# Fitting an antibody to a mixed polar and nonpolar site on swinepox virus dUTPase

This site on swinepox virus deoxyuridine 5'-triphosphate nucleotidohydrolase (dUTPase) mixes basic side chains, exposed backbone and small hydrophobic patches. A binder must cover the nonpolar surface while compensating the polar groups it takes out of water. All structures and outcomes here are computed rather than measured, and each change in binding reflects how a model rates the predicted interface.

Target: MSLYVKCVKLSNNAIIPNRSMSGSAGYDLYSAYSYTVKPYNRILVRTDICLMIPDKCYGRISPRSGLSLNYNIDIGGGVIDSDYRGEIGIVFINNGCSDFNIKVGDRIAQIIFERVEYPIMEEVKCLEDTERGNSGFGSSGM

Starting antibody Fv: VH: QVQLVQSGAEVKKPGASVKVSCKAFGYTFIYYYIHWVRQAPGQGLEWVGWILTYDGKTNYAQKFQGRVTMTRDTSISTAYMELSRLRSDDTAVYYCAREDELSGTLDIWGQGTMVTVSS VL: DIQMTQSPSSVSASVGDRVTIACRASESVYIRFNWYQQRPGKAPQLLIYAADTLESGVPSRFSGSGSGTDFTLTINSLQPEDFATYYCQQNLRDPWTFGGGTKLEIK

Co-folded model of the target and the binder:
């Protein structure tokens, strides 16, 4: 009936991902350790969790919008495949000009669970023309 | 100096509305959630809700849904809480408090605004 | 909703005493757990966050412990300024909830 993501904690510092409010797309991801991220550097933030993501879904680790906007934080990589059983690590990028300090239990990213399709790739010689494809440049009044 | 300064005490009749302001000083307003917490005389702390100051998104405790509205004006670094259809049991001190996004703590509190609802 | 149950509701103690206050969450909050101090007539102030980390400027006679559902605030060698009301609070998810408070009074 309900879709489940199984989560294993690797330490007592780990916190299971959760949504702070029912309308949020993302589940908060928490740091299990303390870090200082120097300006223009990146680190791997350990969460001490492992996830079992359902088939036909993947996890996308995303920045928290407030951290991106206000502190110039970004997330590298971030695709977690449904068959991945390793520790979830967050590639945390400080694009700001000041040190960024992370403490145990801090909410430093989010994970969004998304459905995905696996189409068969078909190579063709050309794509079918469309009204849009031909008219795009013609409408600019050349 | 980092601080939150709230509007003055209010006396209201049942059925009226009250709007409390909370002005931020000494920090970048849009980096932080603002929470509202109330305390009836001689009672404990009761969470009312929060507003995310940069986009105005809110979340309210179920008890206040439909009666509370939280807003902000980023140009003057001020958050507002309006409570409508006041009852005598809404008599309380209303606090605003700032939440650190990482730790989720209420690290700076306003001085409180007493709202008294009496006939 | 996560219910926070504090005990005791009040404590009488003397300057120099050791006091322990307990708080129990109705479900695991991991270490997303804080203590606040409220002196009479004042706003609450953050005391301890992440269960055991002292906020800047908080004296070392305060300590926090616990994880999951059971948490403890300990005050070693009480000082006159420590007579206040203490609240626990979970910040794992909305709605944020507070314990009922523990009033610490001078004996």
């Amino acid at each position: 009936m309900s879709l489940y993501v199984k989560c294993v904690k690797l330490s007592n510092n780990a916190i299971i991902p959760n949504r702070s409010m029912s309308g949020s797309a993302g589940y908060d991801l928490y740091s299990a350790y303390s870090y200082t991220v120097k300006p223009y550097n990146r680190i791997l933030v350990r969460t001490d969790i492992c996830l079992m993501i359902p088939d036909k879904c993947y996890g996308r680790i995303s920045p928290r919008s407030g951290l991106s906007l206000n502190y110039n934080i970004d997330i590298g990589g971030g695709v977690i495949d449904s068959d991945y059983r390793g520790e979830i690590g967050i590639v945390f990028i400080n694009n700001g000009c000041s040190d960024f300090n992370i403490k145990v239990g801090d909410r430093i990213a989010q994970i969004i669970f998304e459905r995905v399709e696996y189409p068969i790739m078909e190579e063709v010689k050309c794509l079918e023309d469309t009204e849009r494809g031909n008219s795009g440049f013609g409408s600019s009044g050349m | 100096q980092v601080q939150l300064v709230q509007s003055g005490a209010e006396v209201k009749k049942p059925g009226a509305s009250v709007k409390v302001s909370c002005k931020a000083f000494g920090y970048t307003f849009i980096y932080y959630y603002i929470h509202w917490v109330r305390q009836a005389p001689g009672q404990g702390l009761e969470w009312v809700g929060w507003i995310l100051t940069y986009d105005g998104k809110t979340n309210y405790a179920q008890k206040f849904q439909g009666r509370v509205t939280m807003t902000r004006d980023t140009s003057i670094s001020t958050a507002y809480m309006e409570l409508s259809r006041l009852r005598s049991d809404d008599t309380a001190v209303y606090y605003c408090a700032r939440e650190d996004e990482l730790s989720g703590t209420l690290d700076i509190w306003g001085q409180g605004t007493m709202v008294t609802v009496s006939s | 909703d996560i219910q926070m149950t504090q005990s005791p509701s009040s404590v009488s103690a003397s300057v120099g005493d050791r006091v322990t206050i307990a708080c129990r969450a109705s479900e695991s909050v991991y270490i997303r757990f804080n203590w606040y101090q409220q002196r009479p007539g004042k706003a609450p102030q953050l005391l301890i966050y992440a269960a055991d980390t002292l906020e800047s400027g908080v004296p070392s006679r305060f300590s926090g412990s616990g994880s999951g559902t059971d948490f403890t605030l300990t005050i070693n060698s009480l000082q006159p300024e420590d007579f206040a009301t203490y609240y626990c609070q979970q910040n794992l998810r909305d709605p944020w909830t507070f314990g009922g408070g523990t009033k610490l009074e001078i004996k």

Numbering is sequential along each chain. Antibody residues are marked heavy or light, and unmarked residues belong to the target. Each design is built on and compared with the current lead, initially the starting antibody.

## 1. Heavy Y31V + light L92F

Heavy Tyr31 in CDR-H1 initially rests against Asn70, and light Leu92 in CDR-L3 against Asn18. The double mutant is expected to be a much stronger binder and becomes the current lead. The valine meets helical Gly66 and Leu69, while the phenylalanine covers Ile15, Ile16 and Asn18, its backbone hydrogen-bonding to the last. Better nonpolar coverage at either site could explain the gain.

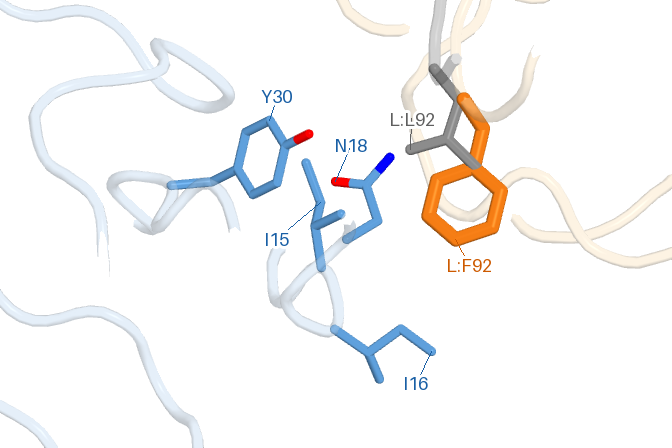
Light L92F beside target Ile15, Ile16, Asn18 and Tyr30, with the old side chain gray, the new orange and target residues blue. Dashes in these pictures mark polar contacts in a single prediction; a bond that most other predictions lack is treated as absent in the text.

## 2. Heavy W50Y + light Y30F

Heavy Trp50 in CDR-H2 contacts Met21, and light Tyr30 in CDR-L1 lies across Lys9, Ile15 and Ile16. The modelled interaction is essentially unchanged, so the lead stays. Both new rings keep these contacts, and heavy Tyr50 hydrogen-bonds to the Ser22 backbone, suggesting some freedom among aromatics.

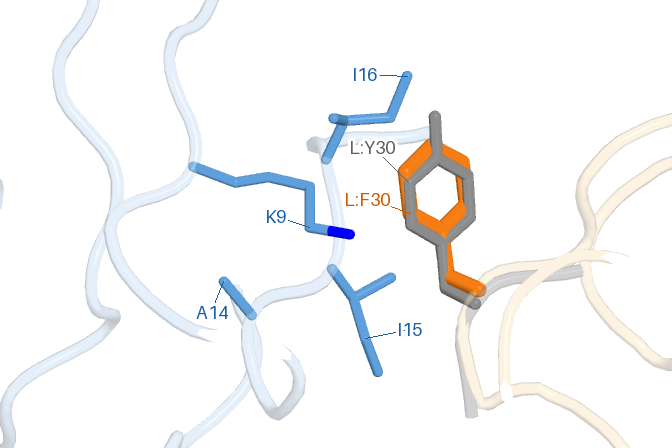
Light Y30F near target Lys9, Ile15 and Ile16.

## 3. Heavy F29K + light R93Q

Neither heavy Phe29 in CDR-H1 nor light Arg93 in CDR-L3 touches the target consistently. The design ranks slightly higher, and both mutations are kept. The lysine reaches Asn70 and Tyr71, the glutamine grazes Asn18, and the heavy Ile30 backbone hydrogen-bonds to Asn70. Wider coverage of the helix may contribute.

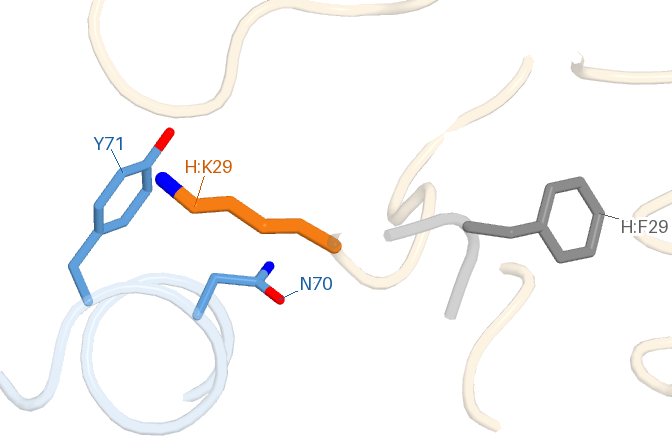
Heavy F29K near target Asn70 and Tyr71, with the old binder overlaid on the new pose.

## 4. Heavy L102P + light Y30E

Heavy Leu102 in CDR-H3 sits against Leu67, Phe100 and Asp106 and shares a backbone hydrogen bond with Arg107. Light Tyr30 covers Lys9, Ile15 and Ile16. This design ranks level with the lead and is set aside. Proline keeps the backbone bond but loses Phe100, while glutamate retains both isoleucines and forms a salt bridge with Lys9. Gains and losses may cancel.

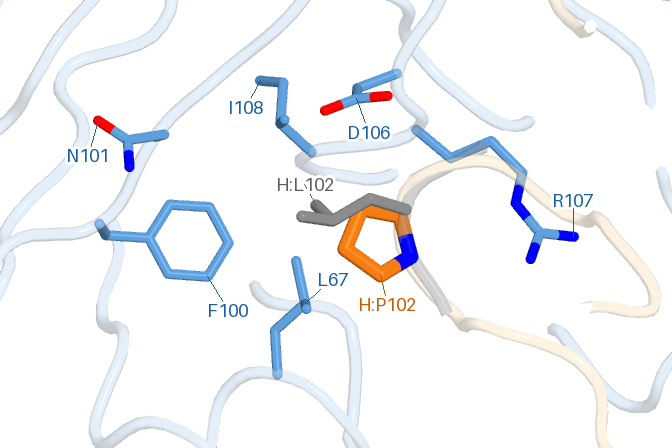
Heavy L102P among target Leu67, Phe100, Asp106 and Arg107.

## 5. Heavy K29F + light F92L

These reversions remove heavy Lys29 from Asn70 and Tyr71, and light Phe92 from Ile15, Ile16 and Asn18. The modelled interaction gets much weaker, and neither is kept. Heavy Phe29 finds no lasting partner, and light Leu92 retains only its backbone bond to Asn18. Because the lysine arrived with only a slight gain, losing the light-chain ring probably matters more, although it is not tested alone.

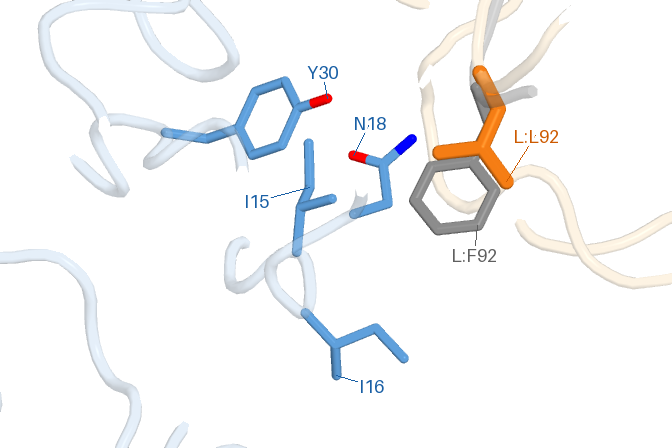
Light F92L beside target Ile15, Ile16 and Asn18.

## 6. Light Y30E + light N91D

Two acids replace light Tyr30, which contacts Lys9, Ile15 and Ile16, and light Asn91, a CDR-L3 residue without a regular partner. The pair is expected to hurt and is dropped. The Lys9 salt bridge forms again, but light Phe92 loses Ile15 and light Arg32 loses Arg107. Together, the acids may disturb neighboring packing.

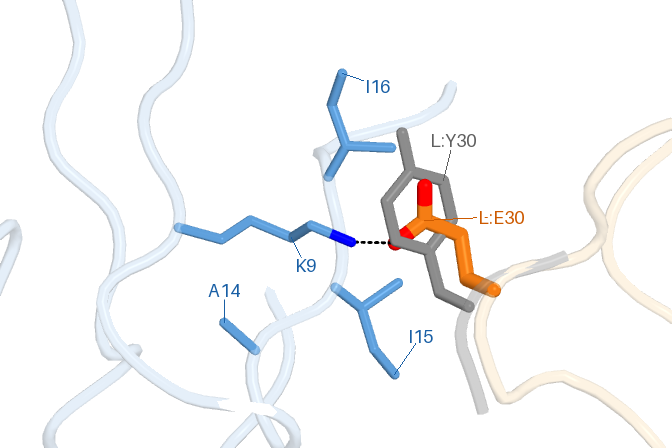
Light Y30E near target Lys9, Ile15 and Ile16.

## 7. Heavy E101Q + light T53N

Heavy Glu101 in CDR-H3 touches Gly66 and hydrogen-bonds to Asn70 and, through its backbone, to Arg64 and Arg107. Light Thr53 in CDR-L2 has no stable contact. Predicted binding hardly moves, and the lead stands. Glutamine reproduces the glutamate's contacts, suggesting that they need no charge, while asparagine only brushes Val104.

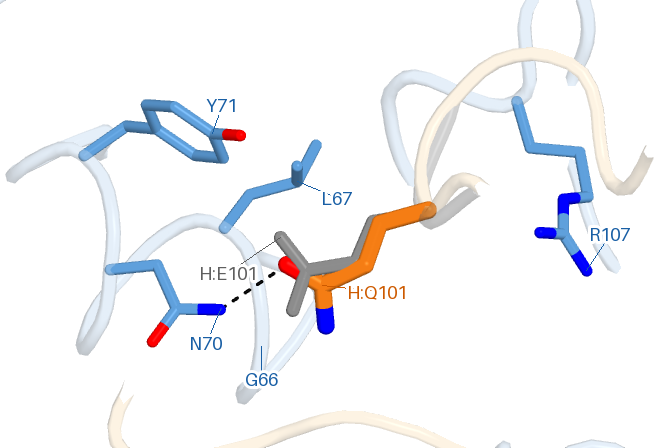
Heavy E101Q near target Gly66, Asn70 and Arg107.

## 8. Heavy L102P + light R32K

Heavy Leu102 contacts Leu67, Phe100, Asp106 and the Arg107 backbone. Light Arg32 in CDR-L1 lies against target Ile15, Tyr30 and the similarly charged Arg107. The design is slightly more likely to bind, by the model, and becomes the current lead. Lysine leaves Arg107 and hydrogen-bonds to the Gly105 backbone, while proline preserves the backbone pairing. Eased repulsion or a stiffer loop could be responsible.

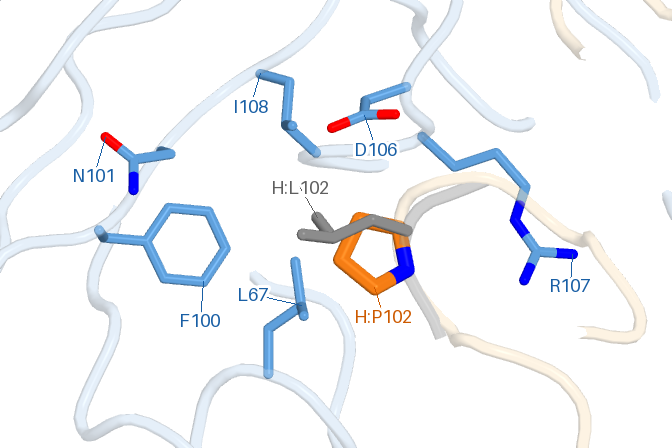
Heavy L102P beside target Leu67, Phe100, Asp106 and Arg107.

## 9. Heavy Y54L + heavy P102L

Leucines replace heavy Tyr54, which rests on Leu69 from CDR-H2, and heavy Pro102, which meets Leu67, Asp106 and Arg107. The result is expected to be a weaker binder and is discarded. Heavy Leu102 regains Phe100, but heavy Leu54 scarcely reaches Leu69. Lost aromatic coverage, greater loop flexibility or both may account for this.

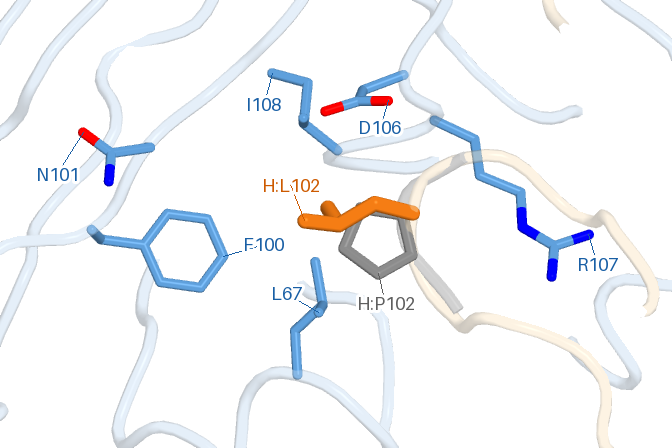
Heavy P102L among target Leu67, Phe100, Asp106 and Arg107.

## 10. Light K32Y + light Y49E

Light Lys32 contacts target Ile15, Tyr30 and Gly105, while light Tyr49 in the framework lies against Lys103. The design ranks far lower, leaving the lead in place. The new tyrosine hydrogen-bonds to the Gly105 and Arg107 backbones, but the glutamate fails to engage Lys103. The pose shifts, heavy Glu99 loses its Arg107 salt bridge, and heavy Glu101 leaves Gly66 and Leu67. This disruption probably outweighs the new bonds.

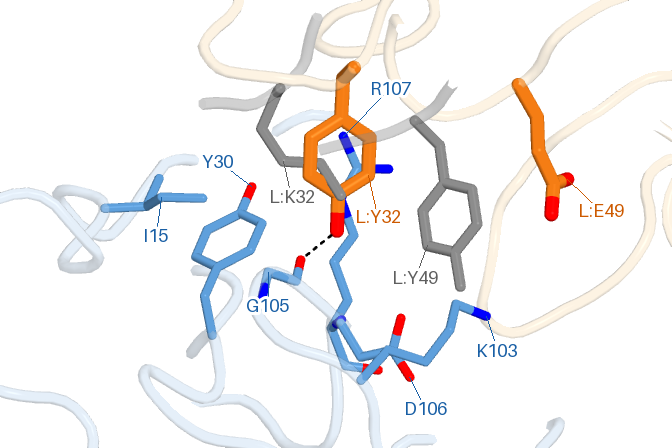
Light K32Y + light Y49E near target Tyr30, Lys103, Gly105 and Arg107.

## 11. Heavy D100Y + heavy G104E

In CDR-H3, heavy Asp100 and heavy Gly104 both skim Arg107. The mutations are expected neither to help nor to hurt and are not retained. Tyrosine merely grazes Tyr71. Glutamate forms a salt bridge with Arg107 but also approaches Asp28, so repulsion may offset the attraction.

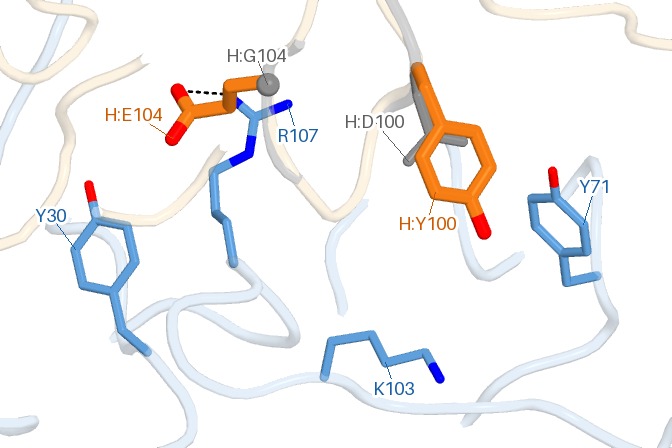
Heavy D100Y + heavy G104E near target Tyr30, Tyr71, Lys103 and Arg107.

## 12. Heavy E101I + light I31N

In the current lead, heavy Glu101 forms a salt bridge with Arg64 and contacts Gly66, Leu67 and Arg107. Light Ile31 in CDR-L1 touches Ile15. The modelled interaction gets weaker, and the pair is dropped. Heavy Ile101 stays on the helix without side-chain polar bonds, light Asn31 makes only glancing contacts, and heavy Glu99 loses its salt bridge. Either polarity change could be at fault.

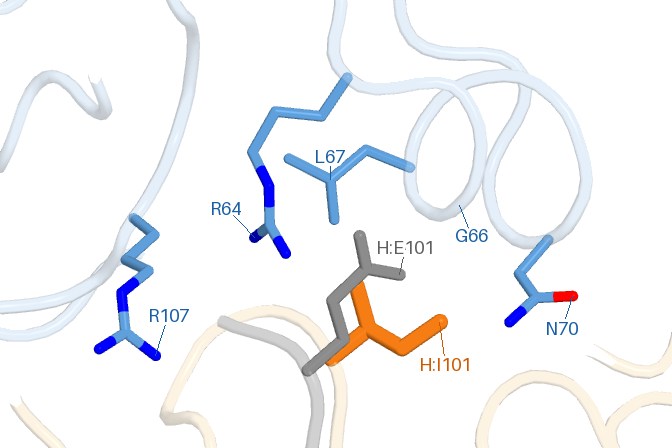
Heavy E101I near target Arg64, Gly66, Leu67 and Arg107.

## 13. Heavy E101D + light I31N

Here heavy Glu101, spanning Arg64 and the helix, is shortened by one carbon, and light Ile31, on Ile15, again becomes asparagine. This design also ranks lower and is not kept. Aspartate holds only the Arg64 salt bridge, and asparagine trades Ile15 for a bond to the Val104 backbone. Preserving the charge appears insufficient, though the shared light mutation could explain both losses.

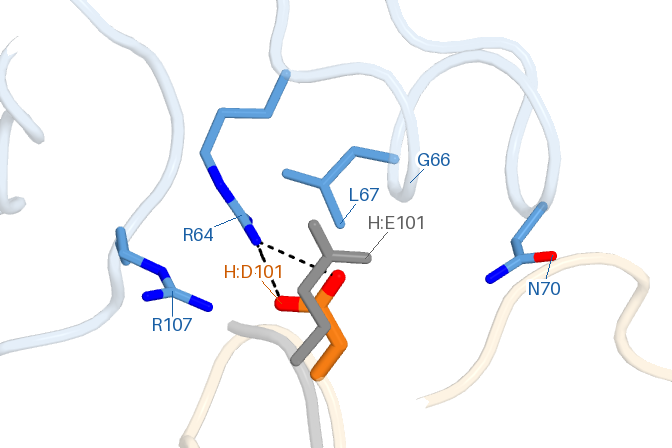
Heavy E101D near target Arg64, Gly66, Leu67 and Arg107.

## 14. Heavy E101Q + light N91D

Heavy Glu101 engages Arg64, Gly66, Leu67 and Arg107, whereas light Asn91 has no persistent contact. The combination is expected to be a stronger binder and becomes the current lead. Glutamine makes only a backbone bond to Arg64, and heavy Glu99 loses its salt bridge. However, the backbones of light Asp91 and light Phe92 now hydrogen-bond to Arg107, and light Gln93 bonds to Asn18. Neither mutation was part of a gain in designs 6 and 7, so the benefit may depend on their pairing or on the mutations adopted since.

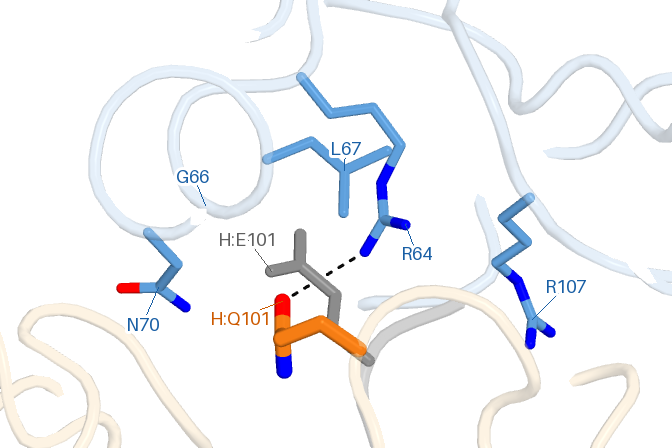
Heavy E101Q beside target Arg64, Gly66, Leu67 and Arg107.

## 15. Light I31H + light A50Y

Rings replace light Ile31, which contacts Asn13 and Ile15, and light Ala50, which just reaches Val104 from CDR-L2. By the model, this design is far less likely to bind, and the lead stays. Tyrosine covers Lys103 through Asp106, but histidine only brushes Asn12, and heavy Val31 loses Gly66 and Leu69. The added bulk may unseat other parts of the interface.

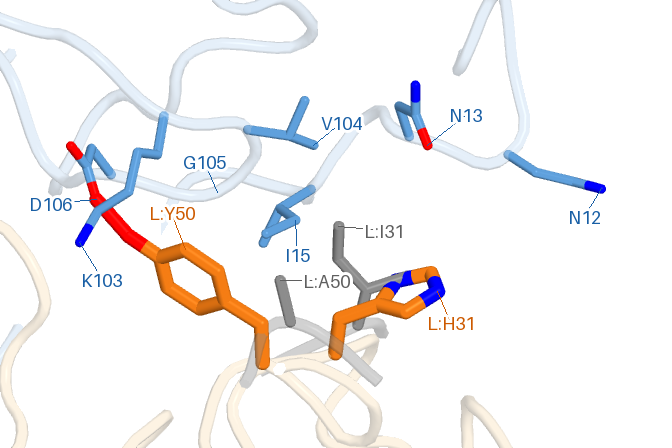
Light I31H + light A50Y near target Asn12, Ile15, Val104 and Asp106.

## 16. Heavy K57T + light D94W

Heavy Lys57 in CDR-H2 hydrogen-bonds to the Ser22 backbone. Light Asp94 in CDR-L3 pairs backbones with Ser20 and touches Met21. The ranking is about the same, and neither mutation advances. Threonine grazes Met21, while tryptophan lies against Ser20 and bonds to its backbone. Arg107 regains heavy Glu99 but loses light Asp91, possibly an even exchange.

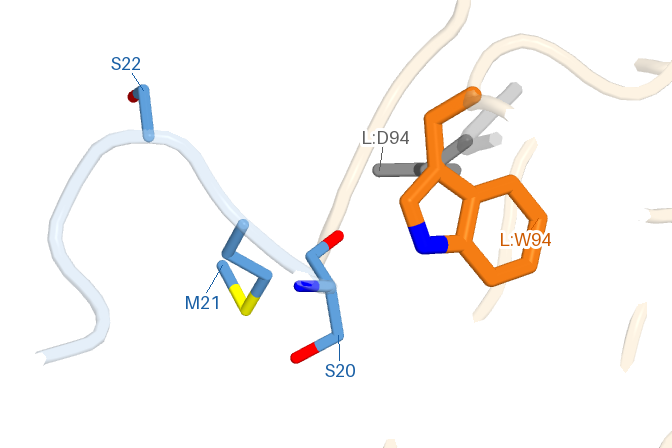
Light D94W beside target Ser20, Met21 and Ser22.

## 17. Heavy Y33M + light W96Q

Heavy Tyr33 in CDR-H1 and light Trp96 in CDR-L3 both contact Met21, and the tryptophan also meets Arg107. Predicted binding is little changed, so the lead is retained. Methionine hardly reaches Met21 and glutamine has no regular partner, while the heavy Glu99 salt bridge returns. The two rings appear dispensable, or their loss is compensated.

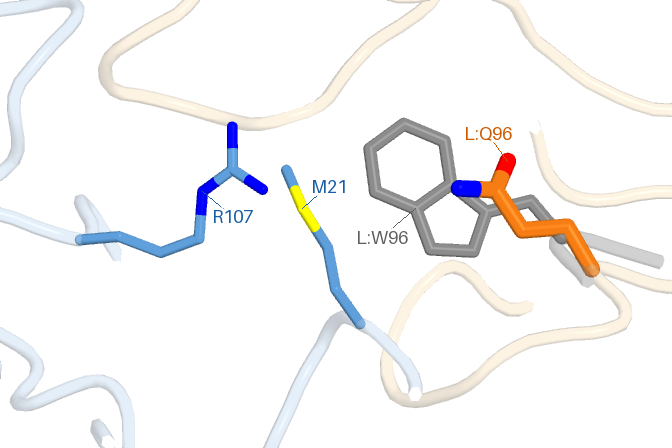
Light W96Q near target Met21 and Arg107.

## What the predictions favor

Design 14 is the best overall, ranking far above the start with a confidently predicted interface. It carries heavy F29K + Y31V + E101Q + L102P and light R32K + N91D + L92F + R93Q.

Final sequence: VH: QVQLVQSGAEVKKPGASVKVSCKAFGYTKIVYYIHWVRQAPGQGLEWVGWILTYDGKTNYAQKFQGRVTMTRDTSISTAYMELSRLRSDDTAVYYCAREDQPSGTLDIWGQGTMVTVSS VL: DIQMTQSPSSVSASVGDRVTIACRASESVYIKFNWYQQRPGKAPQLLIYAADTLESGVPSRFSGSGSGTDFTLTINSLQPEDFATYYCQQDFQDPWTFGGGTKLEIK

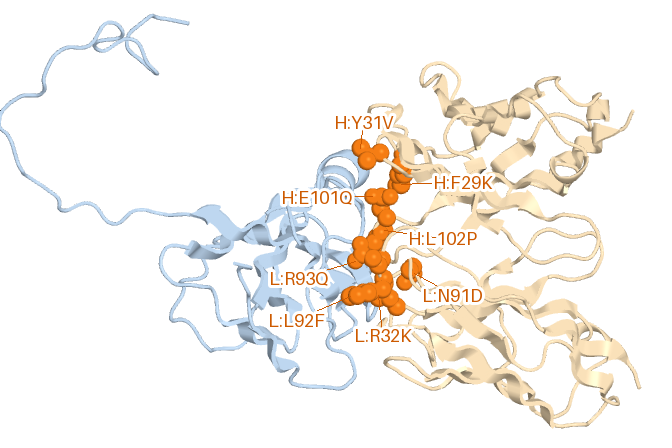
The final complex, with the target pale blue, the binder pale orange and side chains that differ from the start as orange spheres.

Because mutations come in pairs, preferences at single positions are inferences. The predictions favor covering two nonpolar patches. Around Ile15 and Ile16, they favor an aromatic at light 92, supported by hydrophobic light Ile31. On the helix around Leu69, they favor compact heavy Val31, aromatic heavy Tyr54 and perhaps the long heavy Lys29.

Arg107 is best met with backbone hydrogen bonds from heavy Pro102, light Asp91 and light Phe92, in combination with neutral heavy Gln101 and with light Lys32 bonded to Gly105. Residues facing Ser20 to Ser22 tolerate more variety.

The predictions disfavor combinations that put bulky rings at light 32 or 50, make light 31 polar, or remove the rings at light 49, light 92 or heavy 54. Added salt bridges to Lys9 or Arg107 bring no evident predicted gain, and extra local contacts appear to count for little when they displace existing packing.